# Antibody substitutions against a Corynebacterium PaaI family thioesterase

Target sequence: MSVAELLNTAISRPLTDAELSELNEINTGLDATLGVNYTVVSRKQVRAQISVAEGHLQPFGLVNGGVFCSLAESTGSLLAMILADGQPVAGVNNTTDMISSVKAGVVTVIAAPLHNGATTQLISVECFQRDRLVARTTLRTIRLEG

Starting Fv, with heavy (HC) and light (LC) chains each numbered sequentially: VH: QVQLVQSGAEVKKPGSSVKVSCKASGGSFSDQIYSWVRQAPGQGLEWMGWISPLFDVTNYAQKFQGRVIITADESSNTAYMELNSLKSEDTAVYYCAKNARYDRPYTVVLLPLYIDIWGQGTMVTVSS VL: DIVLTQTPLSLPVSLGDQASISCRSSQSLLDDDDSGSVHWYLQKPGQSPKLLIYKASNRASGVPDRFSGSGSGTDFTLKISRVEAEDLGVYFCSQKDDNERITFGAGTKLELK

In silico complex, binder last:
Amino acid sequence: MSVAELLNTAISRPLTDAELSELNEINTGLDATLGVNYTVVSRKQVRAQISVAEGHLQPFGLVNGGVFCSLAESTGSLLAMILADGQPVAGVNNTTDMISSVKAGVVTVIAAPLHNGATTQLISVECFQRDRLVARTTLRTIRLEG
Amino acid sequence: QVQLVQSGAEVKKPGSSVKVSCKASGGSFSDQIYSWVRQAPGQGLEWMGWISPLFDVTNYAQKFQGRVIITADESSNTAYMELNSLKSEDTAVYYCAKNARYDRPYTVVLLPLYIDIWGQGTMVTVSS
Amino acid sequence: DIVLTQTPLSLPVSLGDQASISCRSSQSLLDDDDSGSVHWYLQKPGQSPKLLIYKASNRASGVPDRFSGSGSGTDFTLKISRVEAEDLGVYFCSQKDDNERITFGAGTKLELK
């Protein structure tokens, strides 16, 4: 299946484990570079994880703060496209607070809708390492006219 | 104060399914996370999965993936656990439980923490 | 998935003894985490489990101060300074992994000699 076909499915129901596996196998671009693995894709929530690797680290051995911005952009934009019923969206603002440092292990990223307007969407994206909140993002997107 | 009351004991044949209910009272239902944990006679505790009713998100232990279905009915404040293709090894007490809420201010998402409240348990016996 | 190894599996005591129960995780914490990842439960005979210690060292409401928890990384300990009859039962440790899945140790039965 294509990303577009999986997105269309997610508009009406959560993706199944098999559909998530396919999404993660066909992942490209920055998501693939960061090793993003989607674990929930639905209209109510998008979840993903990364396993921290050398390429995520700034020179002093901590995850680069921009990784959290990028995770929020990817997961939040996917949710925004689902909320927009498959209309294209563009990111307008990504405000990310880096709360705690991360040096290794797994980072869990969870995007949830704050507002689904006729023109714009507002998405909350929160990054965790187990029970510790490590980053928090407010993402604003805009629907694009076809 | 949240209370969890489970459905009564069941006797099942191998190959069948069981569906155990867990009614929550004394608090908000949808914004909590509910776990299912089983305990075979004389054995330890085995976590099966959790559900977030608000977000309609489930997570299953790998051992039970494909056999367990955890659901919630917000209209009745009831969580359910269904276990399919029963074997004699599935004879156990099945507990529903509530995970603690994430206590940091201003979080929008629900993150499961430790289990803080347990139901009374439901004995399921699988025998021919 | 993580594996929690509890030792001992059975701990015979006399009332008034000090007791110590170990829980070792197969997965270490790779950074500083004040929340603690190990939780302790007591299951008294014929009862459901109940929360005893959360986040390694925090006593749940109503738990006497003779119970203390400690540890970090992969090694965690529950101590009872003076065992009382009401403390008998099975103690379980628990941990959540990176995929939000929960694991229990096999349990330690605290019983009279």

All structures and binding effects here are computed, not measured, and may be mistaken.

## Trial 1: LC Asp98Trp and Glu100Asp

How does the starting design, our first baseline, respond to these CDR-L3 substitutions?

Prediction: Predicted affinity falls, and the baseline stays. LC Trp98 lies against target Gly105, Val106, Gln129 and Arg130 but cannot keep aspartate's salt bridge to Arg130. LC Asp100 gains a bridge to target Arg47, which glutamate only grazed. The new charge pair may not repay the old one.

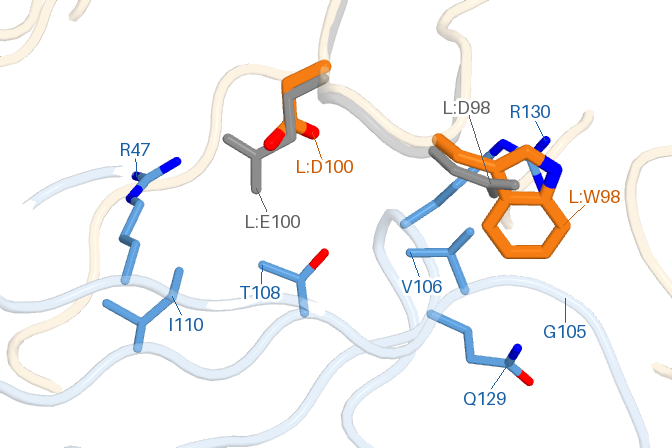
LC Asp98Trp and Glu100Asp (old side chains gray, new orange), with target residues including Arg47, Val106 and Arg130 in blue. Throughout, dashed lines are the polar contacts of just the one model drawn; the text counts only contacts that most of the models share.

## Trial 2: HC Tyr102Arg and Val108Ile, LC Ser35Asp

What follows from changing two CDR-H3 residues and adding an acid to CDR-L1?

Prediction: The variant is far inferior by the score and is discarded. Previously, HC Tyr102 rested on target Phe128, HC Val108 met target Leu114 and Ser124, and LC Ser35 brushed target Asp131. No reliable binding arrangement emerges afterward, so contacts cannot identify the cause.

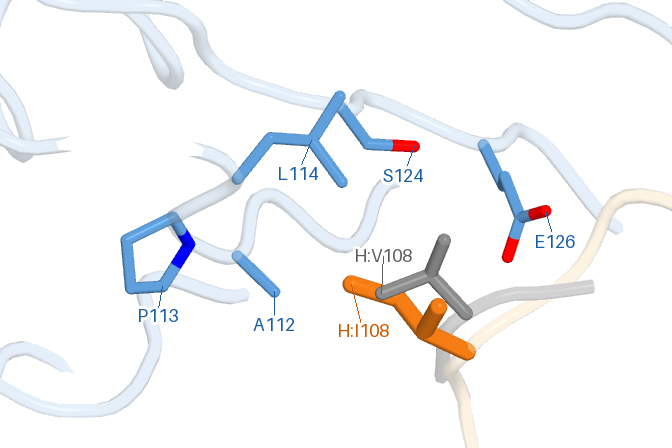
HC Val108Ile with target Leu114, Ser124 and Glu126.

## Trial 3: HC Phe55Leu and Thr107Val

How do aliphatic replacements fare in CDR-H2 and CDR-H3?

Prediction: They are predicted to diminish binding greatly, and neither is kept. HC Leu55 retains target Lys44 and Gln45 but loses Ala112. HC Val107, lacking threonine's hydroxyl, leaves target Glu126 and Leu133 for Leu114, which HC Val108 relinquishes. Hydrogen bonds to target Asp17 and Arg136 also disappear, suggesting a broader rearrangement.

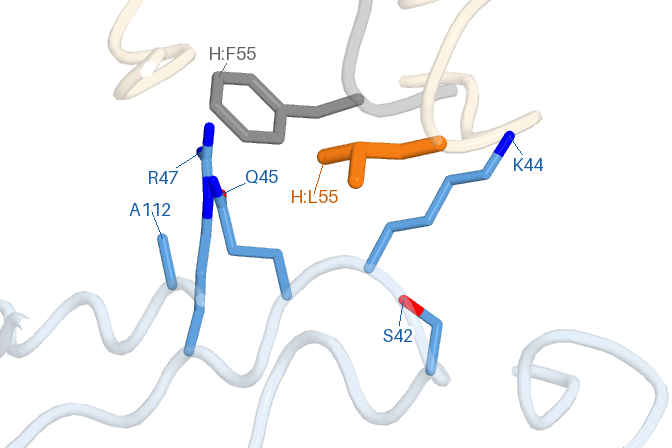
HC Phe55Leu with target Lys44, Gln45 and Ala112.

## Trial 4: HC Val109His, LC Ser35Gly

What happens with histidine in CDR-H3 and glycine in CDR-L1?

Prediction: Predicted affinity falls, so the baseline holds. HC Val109 nestled against target Ile110, Glu126 and Phe128, whereas the larger, more polar histidine keeps only Ile110. This largely hydrophobic patch may prefer valine. LC Gly35 also gives up a faint contact with target Asp131.

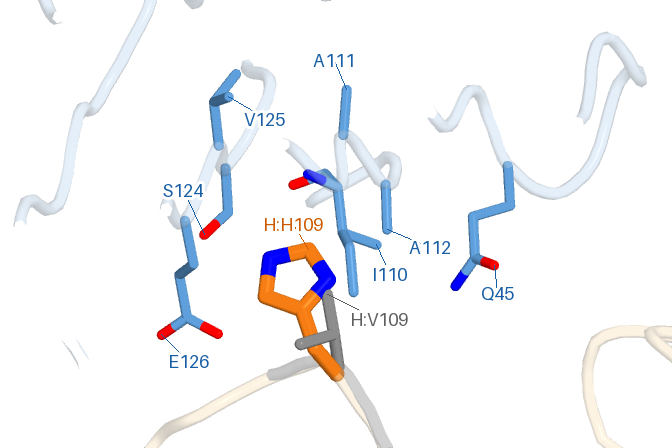
HC Val109His with target Ile110, Ala112 and Glu126.

## Trial 5: HC Val108Met and Pro112Ala, LC Asp31Glu

How do two CDR-H3 substitutions combine with a longer CDR-L1 acid?

Prediction: The combination is inferior by the score and is dropped. HC Met108 preserves valine's contacts, and HC Ala112 grazes target Asp131 as proline did. LC Glu31 loses marginal contacts with target Lys103 and Arg132. These differences explain little, although removing proline might loosen the loop.

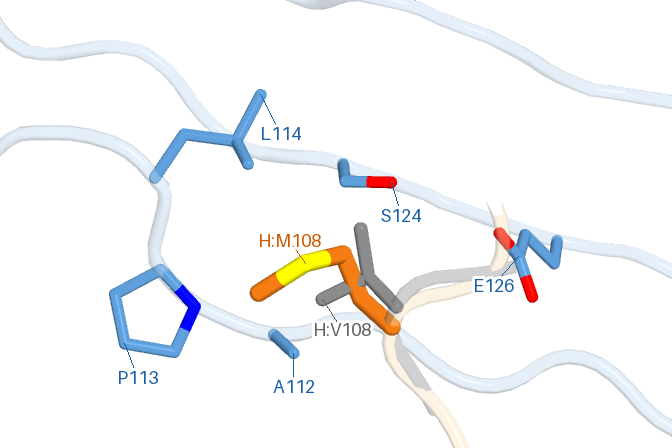
HC Val108Met with target Leu114, Ser124 and Glu126.

## Trial 6: HC Leu113Tyr, LC Asp98Ser

What comes of placing tyrosine in CDR-H3 and serine in CDR-L3?

Prediction: Predicted affinity falls steeply, leaving the baseline in place. HC Leu113 had leaned on target Asp131, while LC Asp98 paired with target Arg130. Serine cannot supply that charge, but the variant's placement on the target is too uncertain to assign blame.

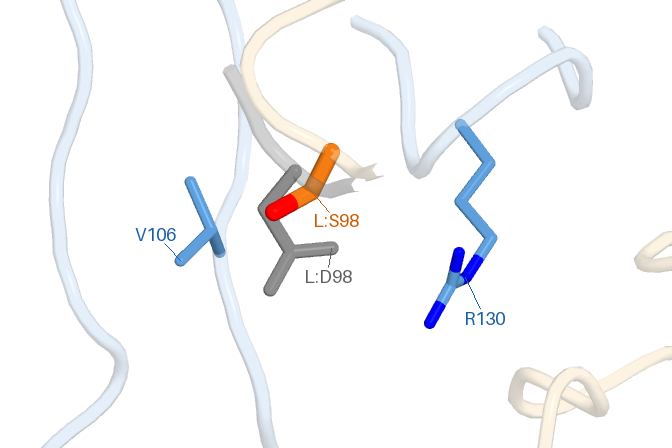
LC Asp98Ser with target Val106 and Arg130.

## Trial 7: HC Tyr102Met and Leu113Tyr

What if the same tyrosine comes with a CDR-H3 methionine?

Prediction: This pair is predicted to diminish binding and is set aside. HC Met102 keeps target Phe128 and adds Asp131, which HC Tyr113 contacts as leucine did. However, the backbones of HC Tyr106 and Val108 lose hydrogen bonds to target Arg136 and Glu126, respectively. Despite new contacts elsewhere, the loop may sit less well.

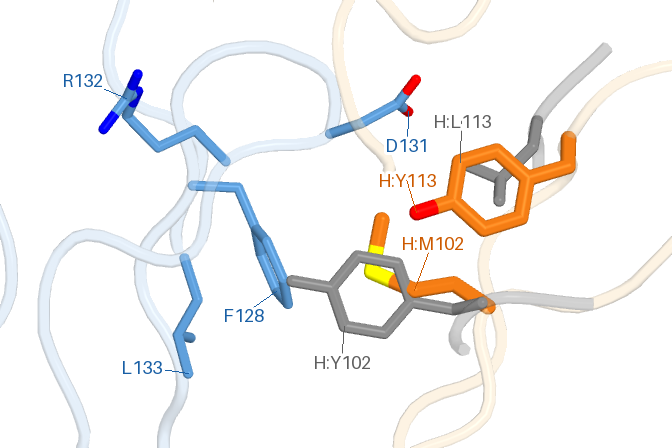
HC Tyr102Met and Leu113Tyr with target Phe128, Asp131 and Leu133.

## Trial 8: HC Asp56Glu and Thr107Ser, LC Asp31Tyr

What results from changing CDR-H2, CDR-H3 and CDR-L1 together?

Prediction: Predicted affinity rises, and all three substitutions enter the baseline. The longer HC Glu56 forms a salt bridge with target Lys44, which aspartate scarcely reached. HC Ser107 trades threonine's packing against target Glu126 and Leu133 for a hydrogen bond to Glu126. LC Tyr31 replaces marginal contacts by laying its ring against target Gly105, Gln129 and Arg130. Any of the three could contribute.

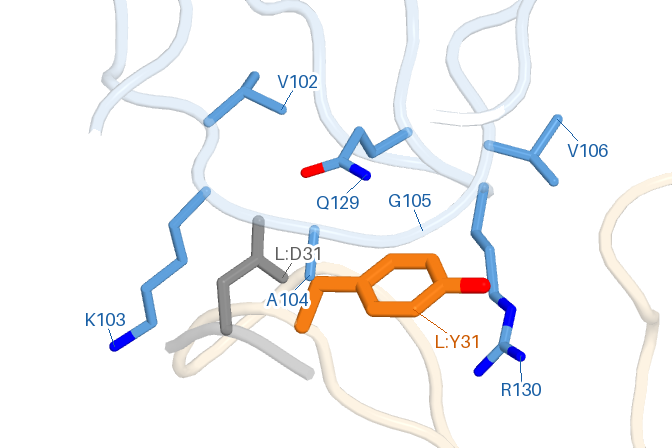
LC Asp31Tyr with target Gly105, Gln129 and Arg130.

## Trial 9: HC Phe55Tyr, LC Ser28Arg

What do an added CDR-H2 hydroxyl and a CDR-L1 positive charge do?

Prediction: Predicted affinity is essentially unchanged, and neither is adopted. HC Tyr55 meets target Lys44, Gln45 and Ala112 just as phenylalanine did. LC Arg28, like serine, only skims target Arg130.

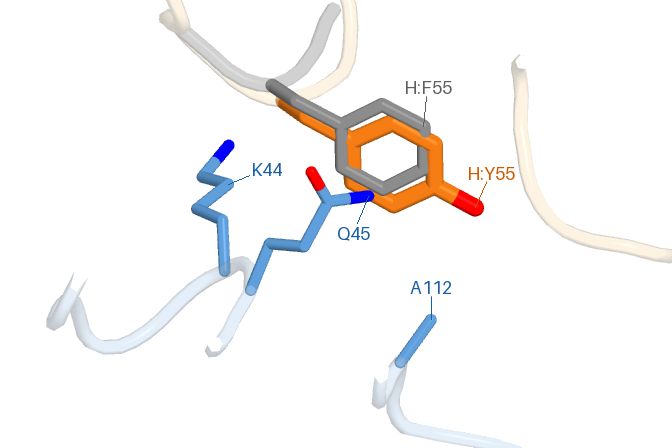
HC Phe55Tyr with target Lys44, Gln45 and Ala112.

## Trial 10: HC Phe55Leu, LC Ser35Ala

How does the CDR-H2 leucine fare alongside a CDR-L1 alanine?

Prediction: The variant is about level by the score, so the baseline stands. HC Leu55 again loses target Ala112, and HC Glu56 loses its salt bridge. LC Ala35 contacts target Arg132 in place of a backbone hydrogen bond to Asp131. New contacts with target Lys44, Gln45 and Leu133 may compensate. Leucine's tolerance here casts suspicion on HC Thr107Val in trial 3, though the backgrounds differ.

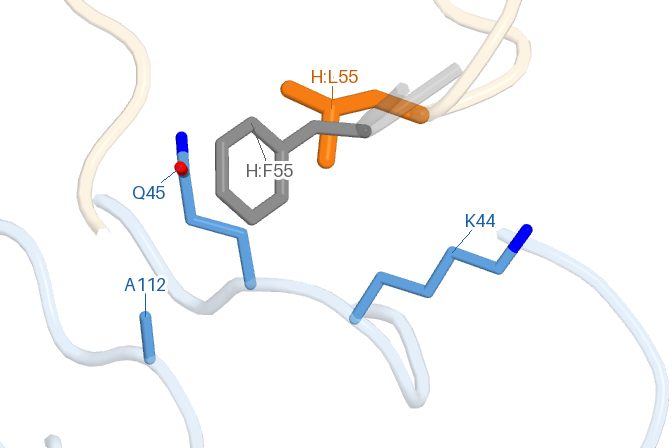
HC Phe55Leu with target Lys44, Gln45 and Ala112.

## Trial 11: HC Ser107Ile and Leu113Gly

What happens when one CDR-H3 side chain grows and another is removed?

Prediction: Predicted affinity falls sharply, and both are rejected. HC Ile107 presses a nonpolar group against target Glu126, where serine offered a hydrogen bond. HC Gly113 loses leucine's contact with target Asp131, as does HC Leu111. Together with trial 3, this suggests that HC position 107 favors a hydroxyl, although glycine could also be responsible.

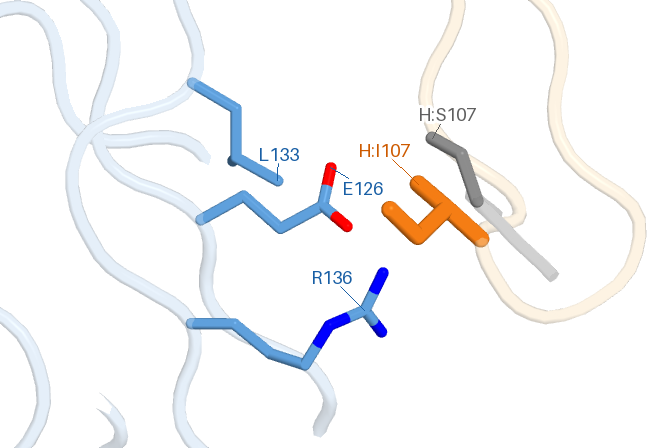
HC Ser107Ile with target Glu126, Leu133 and Arg136.

## Trial 12: HC Leu54Lys, LC Leu30Val

What is the effect of replacing leucines in CDR-H2 and CDR-L1?

Prediction: The variant is superior by the score and becomes the baseline. HC Lys54 hardly meets target Lys44, much like leucine, and LC Val30 loses a glancing contact with target Arg130. The contacts do not explain the gain.

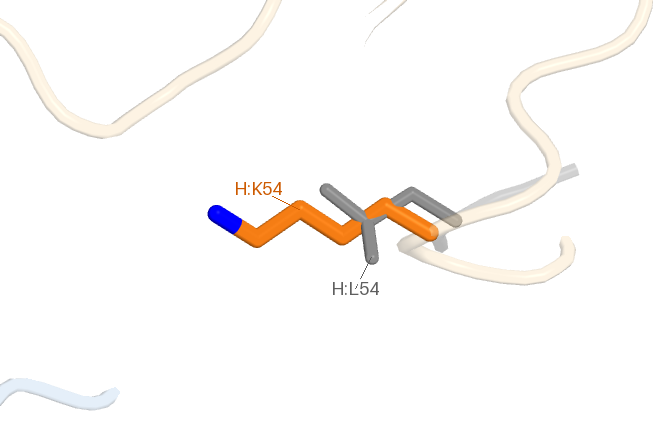
A close view of HC Leu54Lys.

## Trial 13: HC Arg104Asp and Leu113Ile

How does CDR-H3 take a charge reversal and a leucine isomer?

Prediction: The pair is predicted to boost binding and joins the baseline. HC Arg104 had no consistent partner, whereas Asp104 forms a salt bridge with target Arg136. HC Ile113 maintains contact with target Asp131, and the HC Val109 backbone gains a hydrogen bond to target Gln45. Charge pairing is a plausible cause, but is not tested alone.

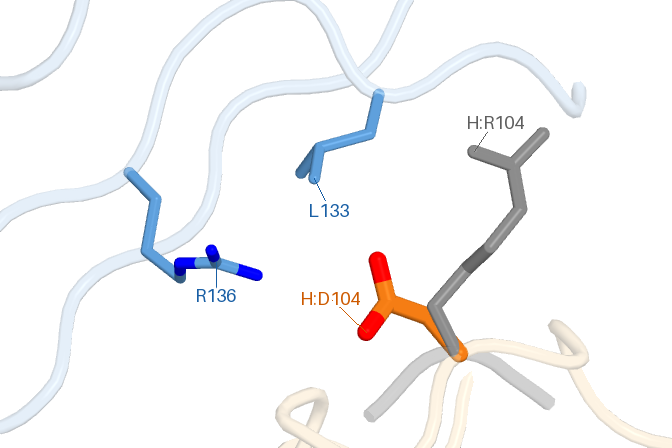
HC Arg104Asp with target Leu133 and Arg136.

## Trial 14: HC Ile113Asn, LC Tyr31His and Asp32Glu

What follows when a CDR-H3 asparagine accompanies two CDR-L1 substitutions?

Prediction: The result is far inferior by the score, and the baseline is retained. HC Asn113 keeps little of isoleucine's contact with target Asp131. LC His31 gives up tyrosine's packing and merely brushes target Gln129 and Arg132. LC Glu32 turns a contact with target Lys103 into a salt bridge, but LC Ser28 and Ser35 lose backbone hydrogen bonds. The losses appear to outweigh the new bonds.

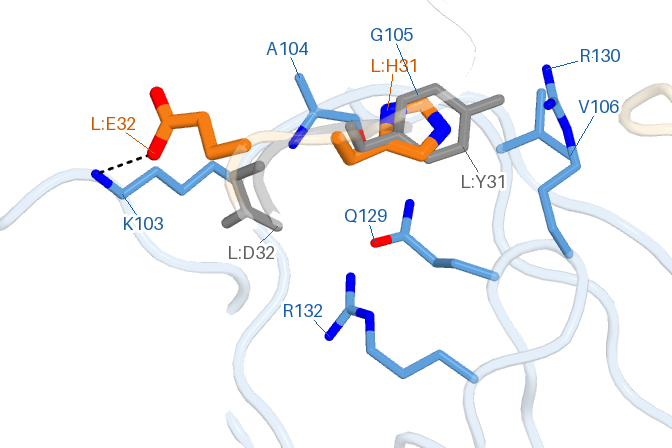
LC Tyr31His and Asp32Glu with target Lys103, Gln129, Arg130 and Arg132.

## The final design

The best design comes from trial 13, with predicted affinity far above the start and a confidently modelled interface. It carries HC Leu54Lys, Asp56Glu, Arg104Asp, Thr107Ser and Leu113Ile, plus LC Leu30Val and Asp31Tyr.

Final sequence: VH: QVQLVQSGAEVKKPGSSVKVSCKASGGSFSDQIYSWVRQAPGQGLEWMGWISPKFEVTNYAQKFQGRVIITADESSNTAYMELNSLKSEDTAVYYCAKNARYDDPYSVVLLPIYIDIWGQGTMVTVSS VL: DIVLTQTPLSLPVSLGDQASISCRSSQSLVYDDDSGSVHWYLQKPGQSPKLLIYKASNRASGVPDRFSGSGSGTDFTLKISRVEAEDLGVYFCSQKDDNERITFGAGTKLELK

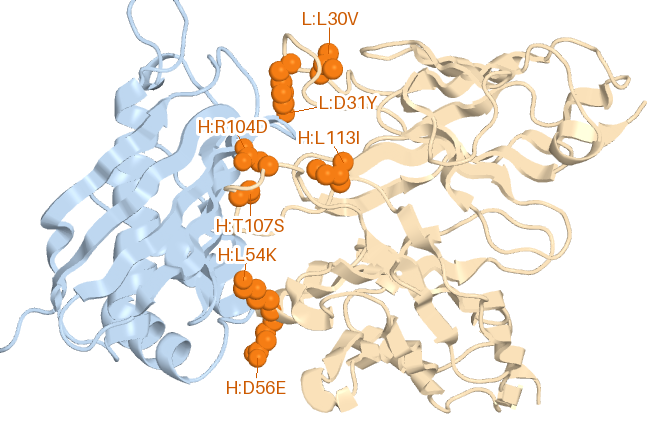
The final complex, with the target pale blue, the binder pale orange and substituted side chains as orange spheres.

## What this target wants

Because the substitutions come in groups, individual preferences are inferences. The predictions favor a CDR-H3 that covers the target's strand residues Ile110, Leu114 and Phe128, using compact valines at HC 108 and 109 and tyrosine at HC 102. They also favor a small hydroxyl side chain at HC 107 facing target Glu126, and leucine or isoleucine at HC 113 beside target Asp131.

Around this core, the favored design pairs HC Glu56, HC Asp104 and LC Asp98 with target Lys44, Arg136 and Arg130, respectively, and LC Lys96 with target Asp131. LC Tyr31 supplies broad aromatic packing, while HC 55 can accommodate phenylalanine, tyrosine or, in one setting, leucine.

The predictions argue against combinations that make HC 107 nonpolar, enlarge HC 108 or 109, replace HC Tyr102, remove the acid at LC 98, or put glycine, asparagine or tyrosine at HC 113.